# Mutating a minibinder against a putative pre-16S rRNA nuclease

The target is a putative pre-16S rRNA nuclease from Bacteria candidate phyla.

Target sequence: MTKGKYLGIDFGDKRVGIAISDFNKEISFPRDFLEYKSTRGLITEIKKLCEEEQITKIVLGLPIQMDGTFGERAIETQKFFDKLKKHLQGIDIDFFDERLSTEYASKALHKQGIRAKEQKGKRDTLSAQIILQNYLNSLRSK

Starting binder sequence: SEEEEREEKRKAREAYREFREELGKSLDELVDLIIKSGGSAEDEEEIELQIEDIEFMVYNFLKVMREHAERIKELRRERRREQ

Computed backbone of the complex, before any changes:
């Protein structure tokens, strides 16, 4: 494993959830969301974050529907991935299938109840943290 | 091997160091949210979400520590069998 951290991203149409791993790539930590005002601006902020945190891999959540089909969110995420990849050098980008993160996320959502109110950026941060944590766990269970 | 055991211990110490720093930041943010709260439903939700983020972080940290402890214990058993 190269020295550096992994960055988890939960892509959304208004806000982008962010999480960062430790250097051992075992634990994910939340970060403030980024506002999606423009694709160029978002990519600029991600590049800056990657430099500041010594990121070597980005894990991008891919919200495939439970039946395996690609919904609108998954398609938009793929479009973002393509643009992000063009602008990053030396940083790996992997998708993580969000269906695989369901156990802990389901417990958290059930514990809170399903809230009707939209959560400001803090919810997106939790989602990115879960995405990244599950990815990190999968590396250890090989 | 003795080298593998040392490496596992090193990983556990590094994970703790980073976790301690990140937990501290998250707790500071929680306290700030509580102090700045006006008591609205939105403020209460923000506080609860911060608590949940901390709970998730602690849960995963403890899970990782258990894994390191189990690995160290197994590595010690392997060395004793080789004697």
């Amino acid at each position: 494993m190269t020295k550096g951290k992994y960055l988890g991203i939960d892509f959304g149409d208004k806000r982008v959830g962010i999480a960062i791993s430790d250097f051992n790539k075992e634990i994910s930590f939340p970060r403030d969301f980024l506002e999606y005002k423009s694709t160029r601006g978002l990519i600029t902020e991600i590049k800056k974050l990657c430099e500041e945190e010594q990121i070597t891999k980005i894990v991008l959540g891919l919200p495939i529907q439970m039946d395996g089909t690609f919904g609108e969110r998954a398609i938009e995420t793929q479009k973002f991935f393509d643009k992000l990849k063009k602008h990053l050098q030396g940083i790996d980008i992997d998708f993580f299938d969000e269906r695989l993160s369901t156990e802990y996320a389901s417990k958290a959502l059930h514990k809170q109840g399903i809230r009707a109110k939209e959560q400001k950026g803090k919810r997106d941060t939790l989602s990115a943290q879960i995405i990244l944590q599950n990815y990190l766990n999968s590396l250890r269970s090989k | 091997s003795e080298e593998e055991e040392r490496e596992e211990k090193r990983k556990a110490r590094e994970a703790y160091r980073e976790f301690r720093e990140e937990l501290g930041k998250s707790l500071d943010e929680l306290v700030d949210l509580i102090i700045k709260s006006g008591g609205s439903a939105e403020d209460e939700e923000e506080i609860e979400l911060q608590i949940e983020d901390i709970e998730f972080m602690v849960y995963n940290f403890l899970k990782v520590m258990r894994e390191h402890a189990e690995r160290i214990k197994e590595l010690r058993r392997e060395r004793r069998r080789e004697q």

All structures and effects on binding here are a model's predictions, presumably reasonable but never measured.

## Design 1: F19R and E22A

Q: Are F19R and E22A, in the binder's first helix, predicted to weaken or strengthen binding?

A: They weaken it greatly. Originally, E22 lies against target F29 and forms a salt bridge with target R31, while F19 grazes F29. The variant cannot be placed reliably. Removing an acid and adding a positive charge near the target's arginine may be responsible, but the two effects cannot be separated. The template, meaning the best design so far, remains the starting sequence.

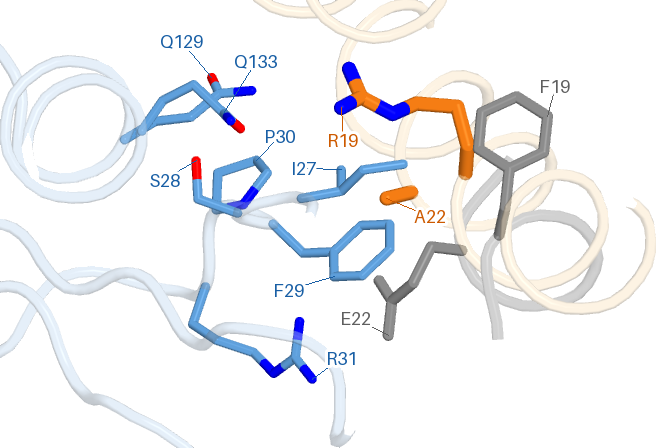
F19R and E22A near target F29, P30 and R31, with old side chains gray, new ones orange and target residues blue. Only one of the repeated predictions is pictured each time, with dashes for its possible hydrogen bonds; the text counts only contacts that most of the models share.

## Design 2: E18N and E67D

Q: Compare the E18N/E67D variant with the template: which is predicted to bind more tightly?

A: The template, so it stays. In helix 1, N18 still rests against target D22 but loses glutamate's hydrogen bond to the backbone of target F23. In helix 2, D67 hardly reaches target R140, the salt-bridge partner of E67. Both new side chains are shorter, so lost reach at either site could explain the result.

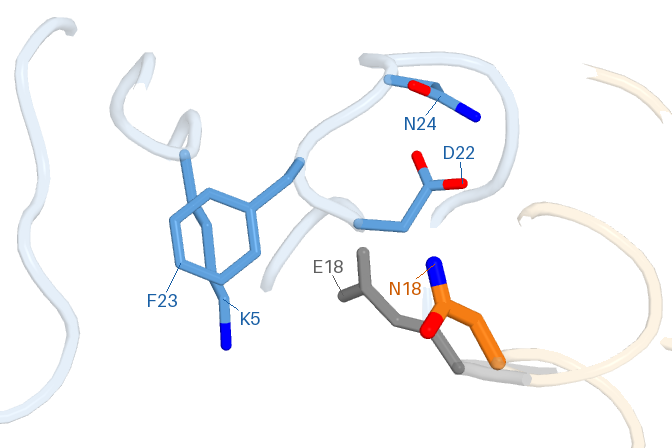
E18N beside target K5, D22, F23 and N24.

## Design 3: Y59E and N60Q

Q: With Y59E and N60Q in helix 2, would the binder be expected to hold on more firmly?

A: No, about as firmly as before, and neither mutation is kept. E59 gives up the tyrosine's contact with target Y104, while Q60 meets target Q133 as N60 does. The aromatic contact seems dispensable, and the longer amide seems to fit.

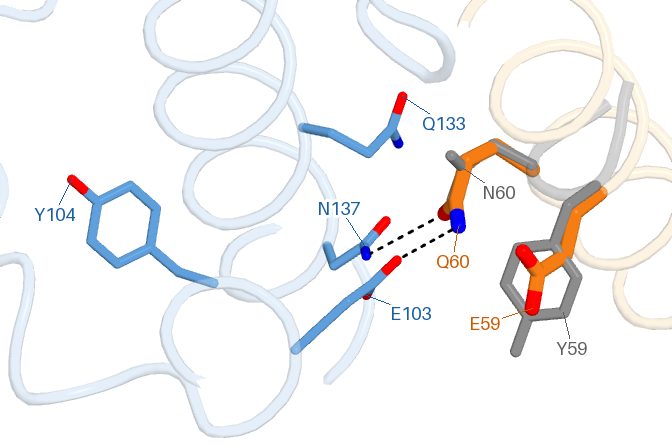
Y59E and N60Q near target Y104 and Q133.

## Design 4: L49M

Q: True or false: the L49M variant is predicted to bind less tightly than the template.

A: False; binding is roughly equal. L49, in helix 2, only brushes target Q112, R115, Q119 and R123, and methionine finds no lasting partner. Exchanging hydrophobic side chains at such a loose contact probably changes little. The template keeps L49.

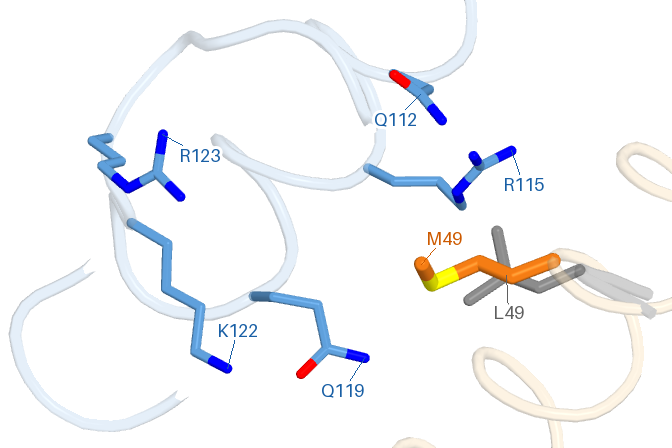
L49M near target Q112, R115, Q119 and R123.

## Design 5: V64L

Q: Does V64L weaken or strengthen predicted binding?

A: It weakens it sharply and is dropped. V64, in helix 2, sits against target E26, whereas the leucine variant has no dependable docking arrangement. Leucine is also hydrophobic, but it is one carbon larger and branches farther out, which suggests a site sensitive to shape.

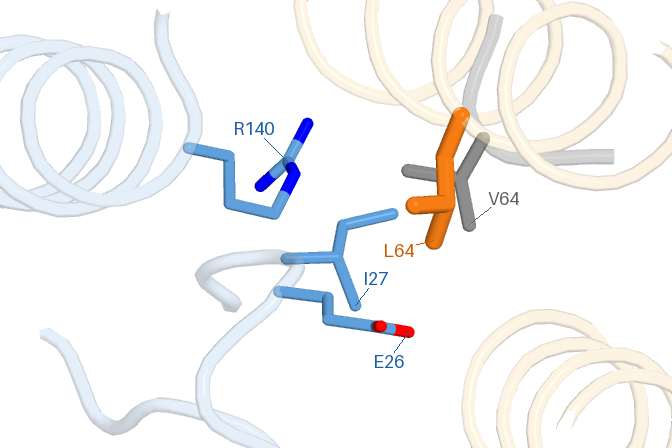
V64L beside target E26, I27 and R140.

## Design 6: E14Q and M57R

Q: Which binds more tightly in the model, the E14Q/M57R variant or the template?

A: The template, which is retained. Position 14, in helix 1, skims target N24 either way. In helix 2, R57 keeps methionine's contacts with target F29 and P30 and adds target Q129, while binder K25 no longer sits near target R31. Placing a charge against two nonpolar rings is the likelier cost, though M57R is not tested alone.

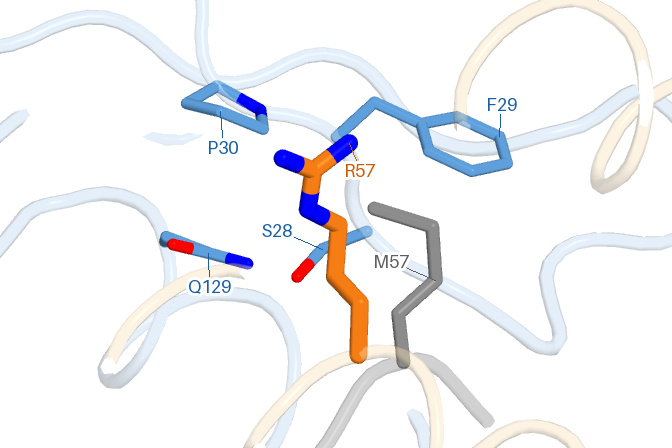
M57R against target F29, P30 and Q129.

## Design 7: E52M and R79M

Q: Would E52M and R79M, both in helix 2, give a firmer predicted hold?

A: Yes, a firmer one, and this design becomes the template. The hydrogen bond from E52 to target Q112 disappears, and neither methionine has a stable target contact in this model, nor does the original R79. Elsewhere, binder V64 gains contact with target I27. These contacts do not clearly explain the gain, and neither mutation can take the credit alone.

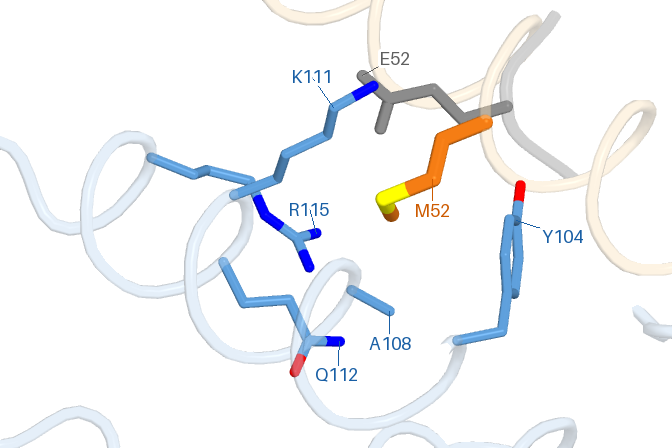
E52M near target A108, K111 and Q112.

## Design 8: F56V and M57A

Q: True or false: F56V with M57A loosens predicted binding.

A: True, and severely, so both are discarded. In the template's second helix, F56 nestles among target Y104, Q129, I130 and Q133, and M57 covers target F29 and P30. With both shortened, the model settles on no convincing complex. The loss of so much nonpolar packing is a plausible cause.

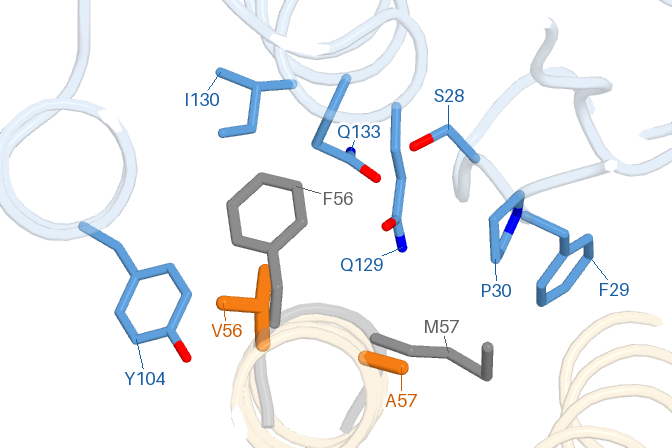
F56V and M57A, laid onto the earlier design's pose, near target F29, P30, Y104 and I130.

## Design 9: L49D

Q: Is L49D expected to weaken or strengthen binding?

A: Neither; it is steady. L49 has no persistent partner in the current template. D49 touches target K122, and binder M52 picks up target I114. An acid should suit this basic region, but no salt bridge appears, and the mutation is not carried forward.

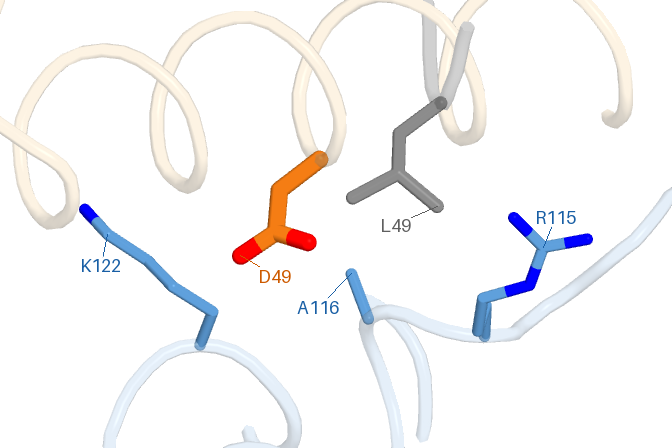
L49D near target R115, A116 and K122.

## Design 10: E18I

Q: Set the E18I variant beside the template: which has the tighter computed binding?

A: The template, so E18 stays. There it forms a salt bridge with target K5 and a hydrogen bond to the backbone of target F23. Isoleucine touches target D22 and F29 but can make neither bond. Binder K11 also loses target N24, and binder F19 loses target F29. Glutamate's polar bonds apparently outweigh its repulsion from nearby D22.

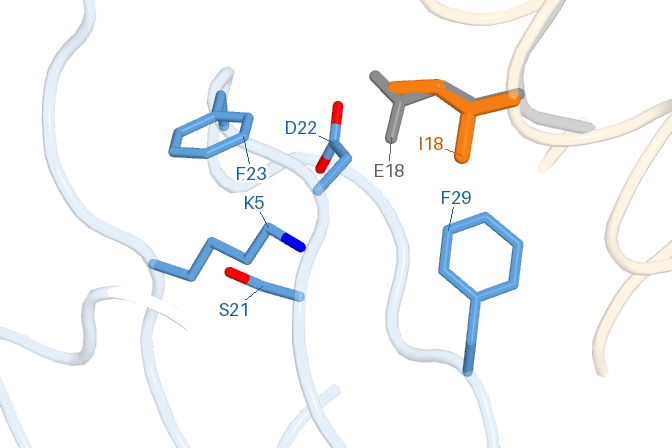
E18I among target K5, D22, F23 and F29.

## Design 11: D53Y

Q: Given D53Y in helix 2, would the modelled binder grip the target more firmly?

A: Yes, far more firmly, and this is the new template. D53 scarcely reaches target Q129. Y53 lies against target P30, K122, T125 and L126, hydrogen-bonds to the K122 backbone, and uses its own backbone to bond with Q129. Binder Q50 gains a hydrogen bond to K122, although binder E18 loses its salt bridge with target K5. Tyrosine probably fills unused space, offering both a broad ring and a polar tip.

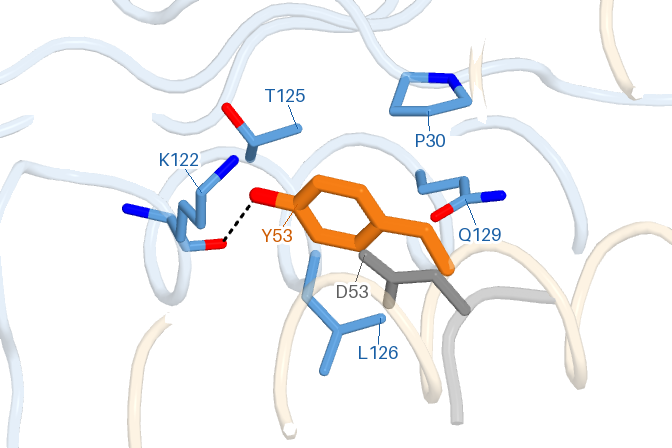
D53Y among target P30, K122, T125, L126 and Q129.

## Design 12: E46A and K63Q

Q: True or false: with E46A and K63Q in helix 2, predicted binding is weaker than the template's.

A: False; it is roughly equal, and the template stands. A46 keeps contact with target K122 and adds target Q119, but the salt bridges from binder E46 and D43 to target K120 vanish. Q63 removes a positive charge near target R140, while binder E42 approaches the similarly charged target E118. These effects may cancel, or each may be small.

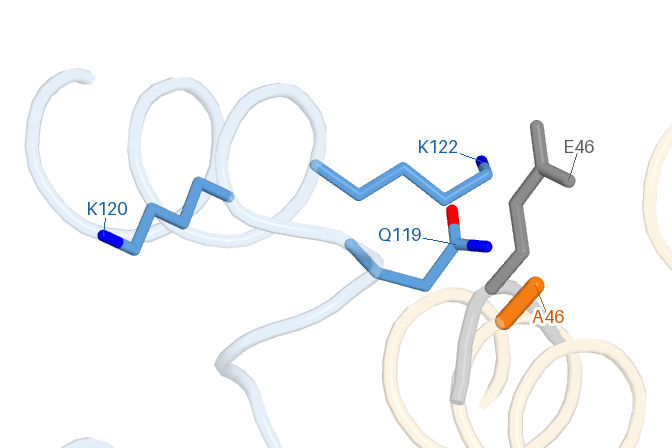
E46A beside target Q119, K120 and K122.

## Design 13: K36N and E46A

Q: Do K36N and E46A weaken or strengthen modelled binding?

A: Neither, and they are not kept. Position 36, in helix 1, has no regular target contact before or after. A46 again touches target Q119 and K122, and the salt bridges to target K120 again go. A second neutral result with a different companion mutation suggests that those bridges contribute little.

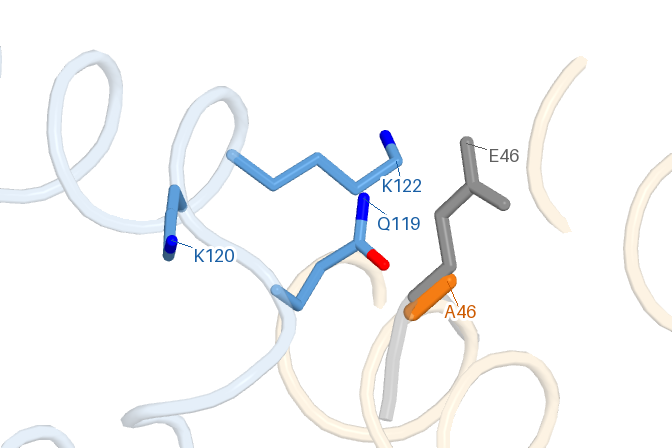
E46A with target Q119, K120 and K122.

## Design 14: M57A

Q: Between the M57A variant and the template, which is expected to bind more tightly?

A: The template, by a wide margin, so M57 stays. Alanine loses the packing against target F29 and P30 and only grazes target I27, S28 and Q129. Binder D43 also loses its bridge to target K120, and binder E42 nears target E118. Together with the arginine variant, this suggests that position 57 needs both reach and nonpolar character.

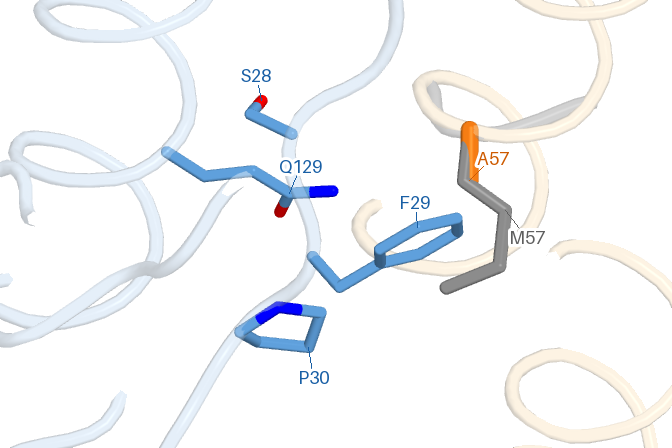
M57A near target S28, F29, P30 and Q129.

## Design 15: E2L

Q: Would a binder carrying E2L be predicted to hold on more firmly?

A: No, about as firmly as the template, which is unchanged. Neither residue engages the target from the start of helix 1. The distant salt bridges from binder D43 and E46 to target K120 disappear for no evident reason, another sign that they are marginal.

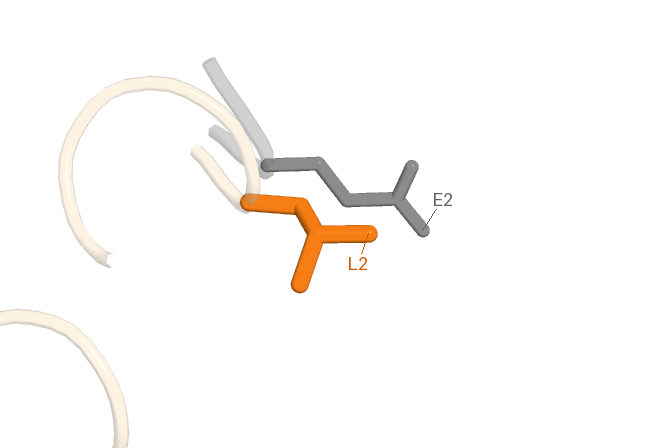
E2L, with no target residue close enough to be drawn.

## Design 16: K11N and E46D

Q: True or false: the K11N/E46D variant binds less tightly in the model.

A: False; binding is much the same, and neither mutation is adopted. In helix 1, N11 loses lysine's packing against target N24 but keeps the backbone hydrogen bond, which needs no particular side chain. D46 preserves the bridge to target K120 and the contact with target K122. Binder E42 and E45 engage K120 as binder D43 lets go, suggesting that this loop accepts several arrangements.

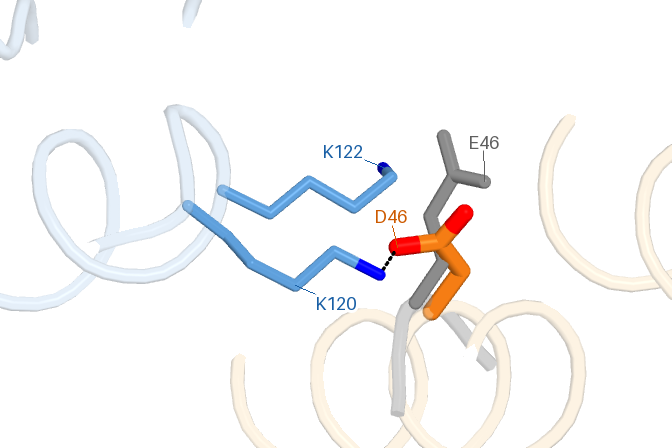
E46D beside target K120 and K122.

## Design 17: N60G

Q: Does the prediction show N60G weakening or strengthening binding?

A: Weakening, so N60 remains. Asparagine rests against target Q133, which glycine hardly reaches. Binder Y59 gains target Y104, binder K63 leaves target R140 for target N137, and the bridges to target K120 are lost. Since glutamine is tolerated in design 3, the cost may lie in the missing side chain or in glycine's tendency to destabilize helices.

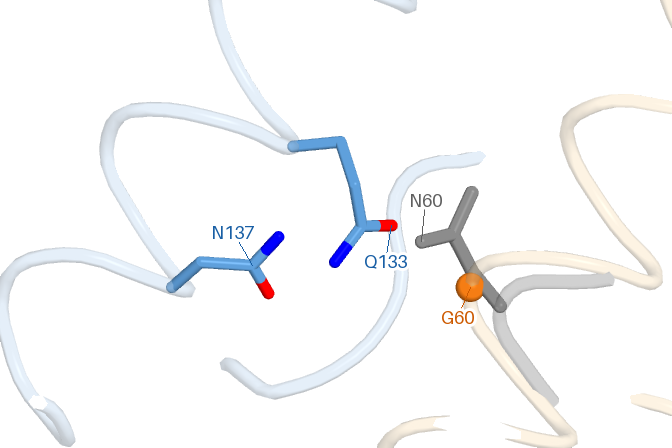
N60G near target Q133 and N137.

## Design 18: V64D

Q: Compare the V64D variant with the template: which has the stronger predicted binding?

A: The template, by far, and it keeps V64. Valine lies against target E26, while the aspartate variant yields no trustworthy placement. Repulsion between the two acids is plausible. Uncharged leucine also fares badly, however, so this site probably selects for shape as well as charge.

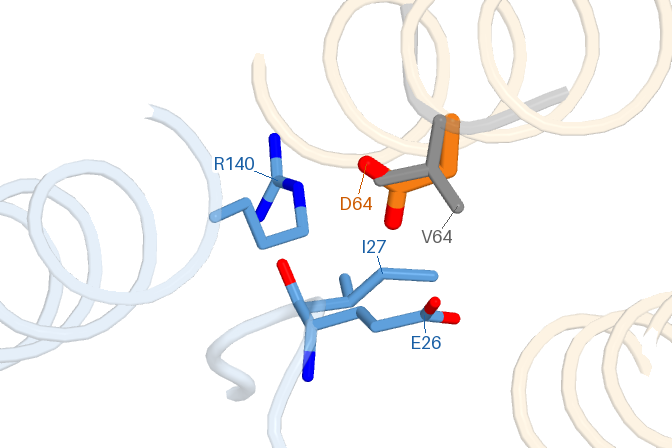
V64D, laid onto the earlier design's pose, near target E26, I27 and R140.

## Design 19: F56M

Q: Would F56M give the binder a firmer hold in the model?

A: No, about the same hold, and the template keeps F56. Methionine preserves the contacts with target Y104, Q129, I130 and Q133 and adds a backbone hydrogen bond to Y104, while binder D43 loses its bridge to target K120. A large, flexible hydrophobic side chain apparently substitutes for the aromatic ring.

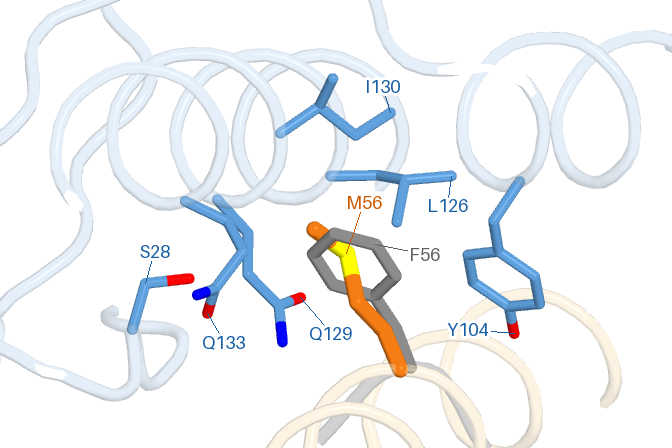
F56M among target Y104, Q129, I130 and Q133.

## What the target wants from a binder

The best design overall is design 11, which carries E52M, D53Y and R79M. It is predicted to bind far better than the starting binder, with a confidently modelled interface.

Its sequence: SEEEEREEKRKAREAYREFREELGKSLDELVDLIIKSGGSAEDEEEIELQIMYIEFMVYNFLKVMREHAERIKELRREMRREQ

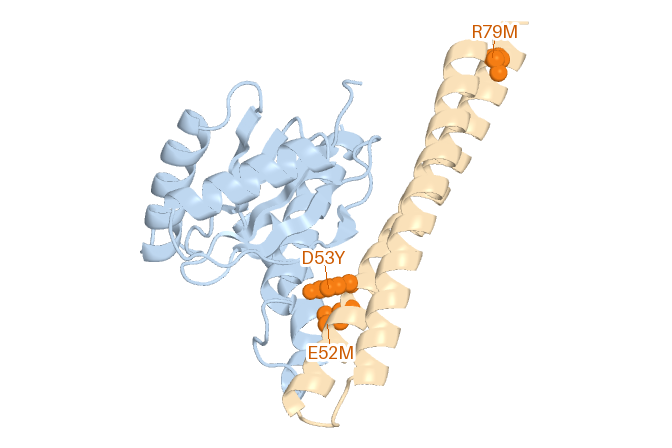
The whole final complex, with the target pale blue, the binder pale orange and the side chains that differ from the start as orange spheres.

The predictions favor a core of large, uncharged side chains on binder helix 2. Tyrosine at 53, spanning target P30, K122, T125 and L126, brings the largest gain. Position 56 takes phenylalanine or methionine against target Y104 and I130, and position 57 favors methionine over target F29 and P30. Farther along, an amide suits position 60 beside target Q133, and compact valine suits position 64 beside target E26. M52 touches target A108, Q112 and L126 in the final model, though its benefit is seen only together with R79M.

On helix 1, the predictions favor glutamate at 18, which reaches the backbone of target F23. The salt bridges from binder E22 to target R31 and from binder E67 to target R140 also look worth preserving, although the evidence comes from paired mutations.

Predicted binding suffers with alanine at 57, glycine at 60, leucine or aspartate at 64 and isoleucine at 18, and probably with a positive charge at 57. Binder positions 2, 11, 36, 46, 49, 59 and 63 tolerate the mutations tried, and the salt bridges to target K120 appear to matter much less than a well-fitted core.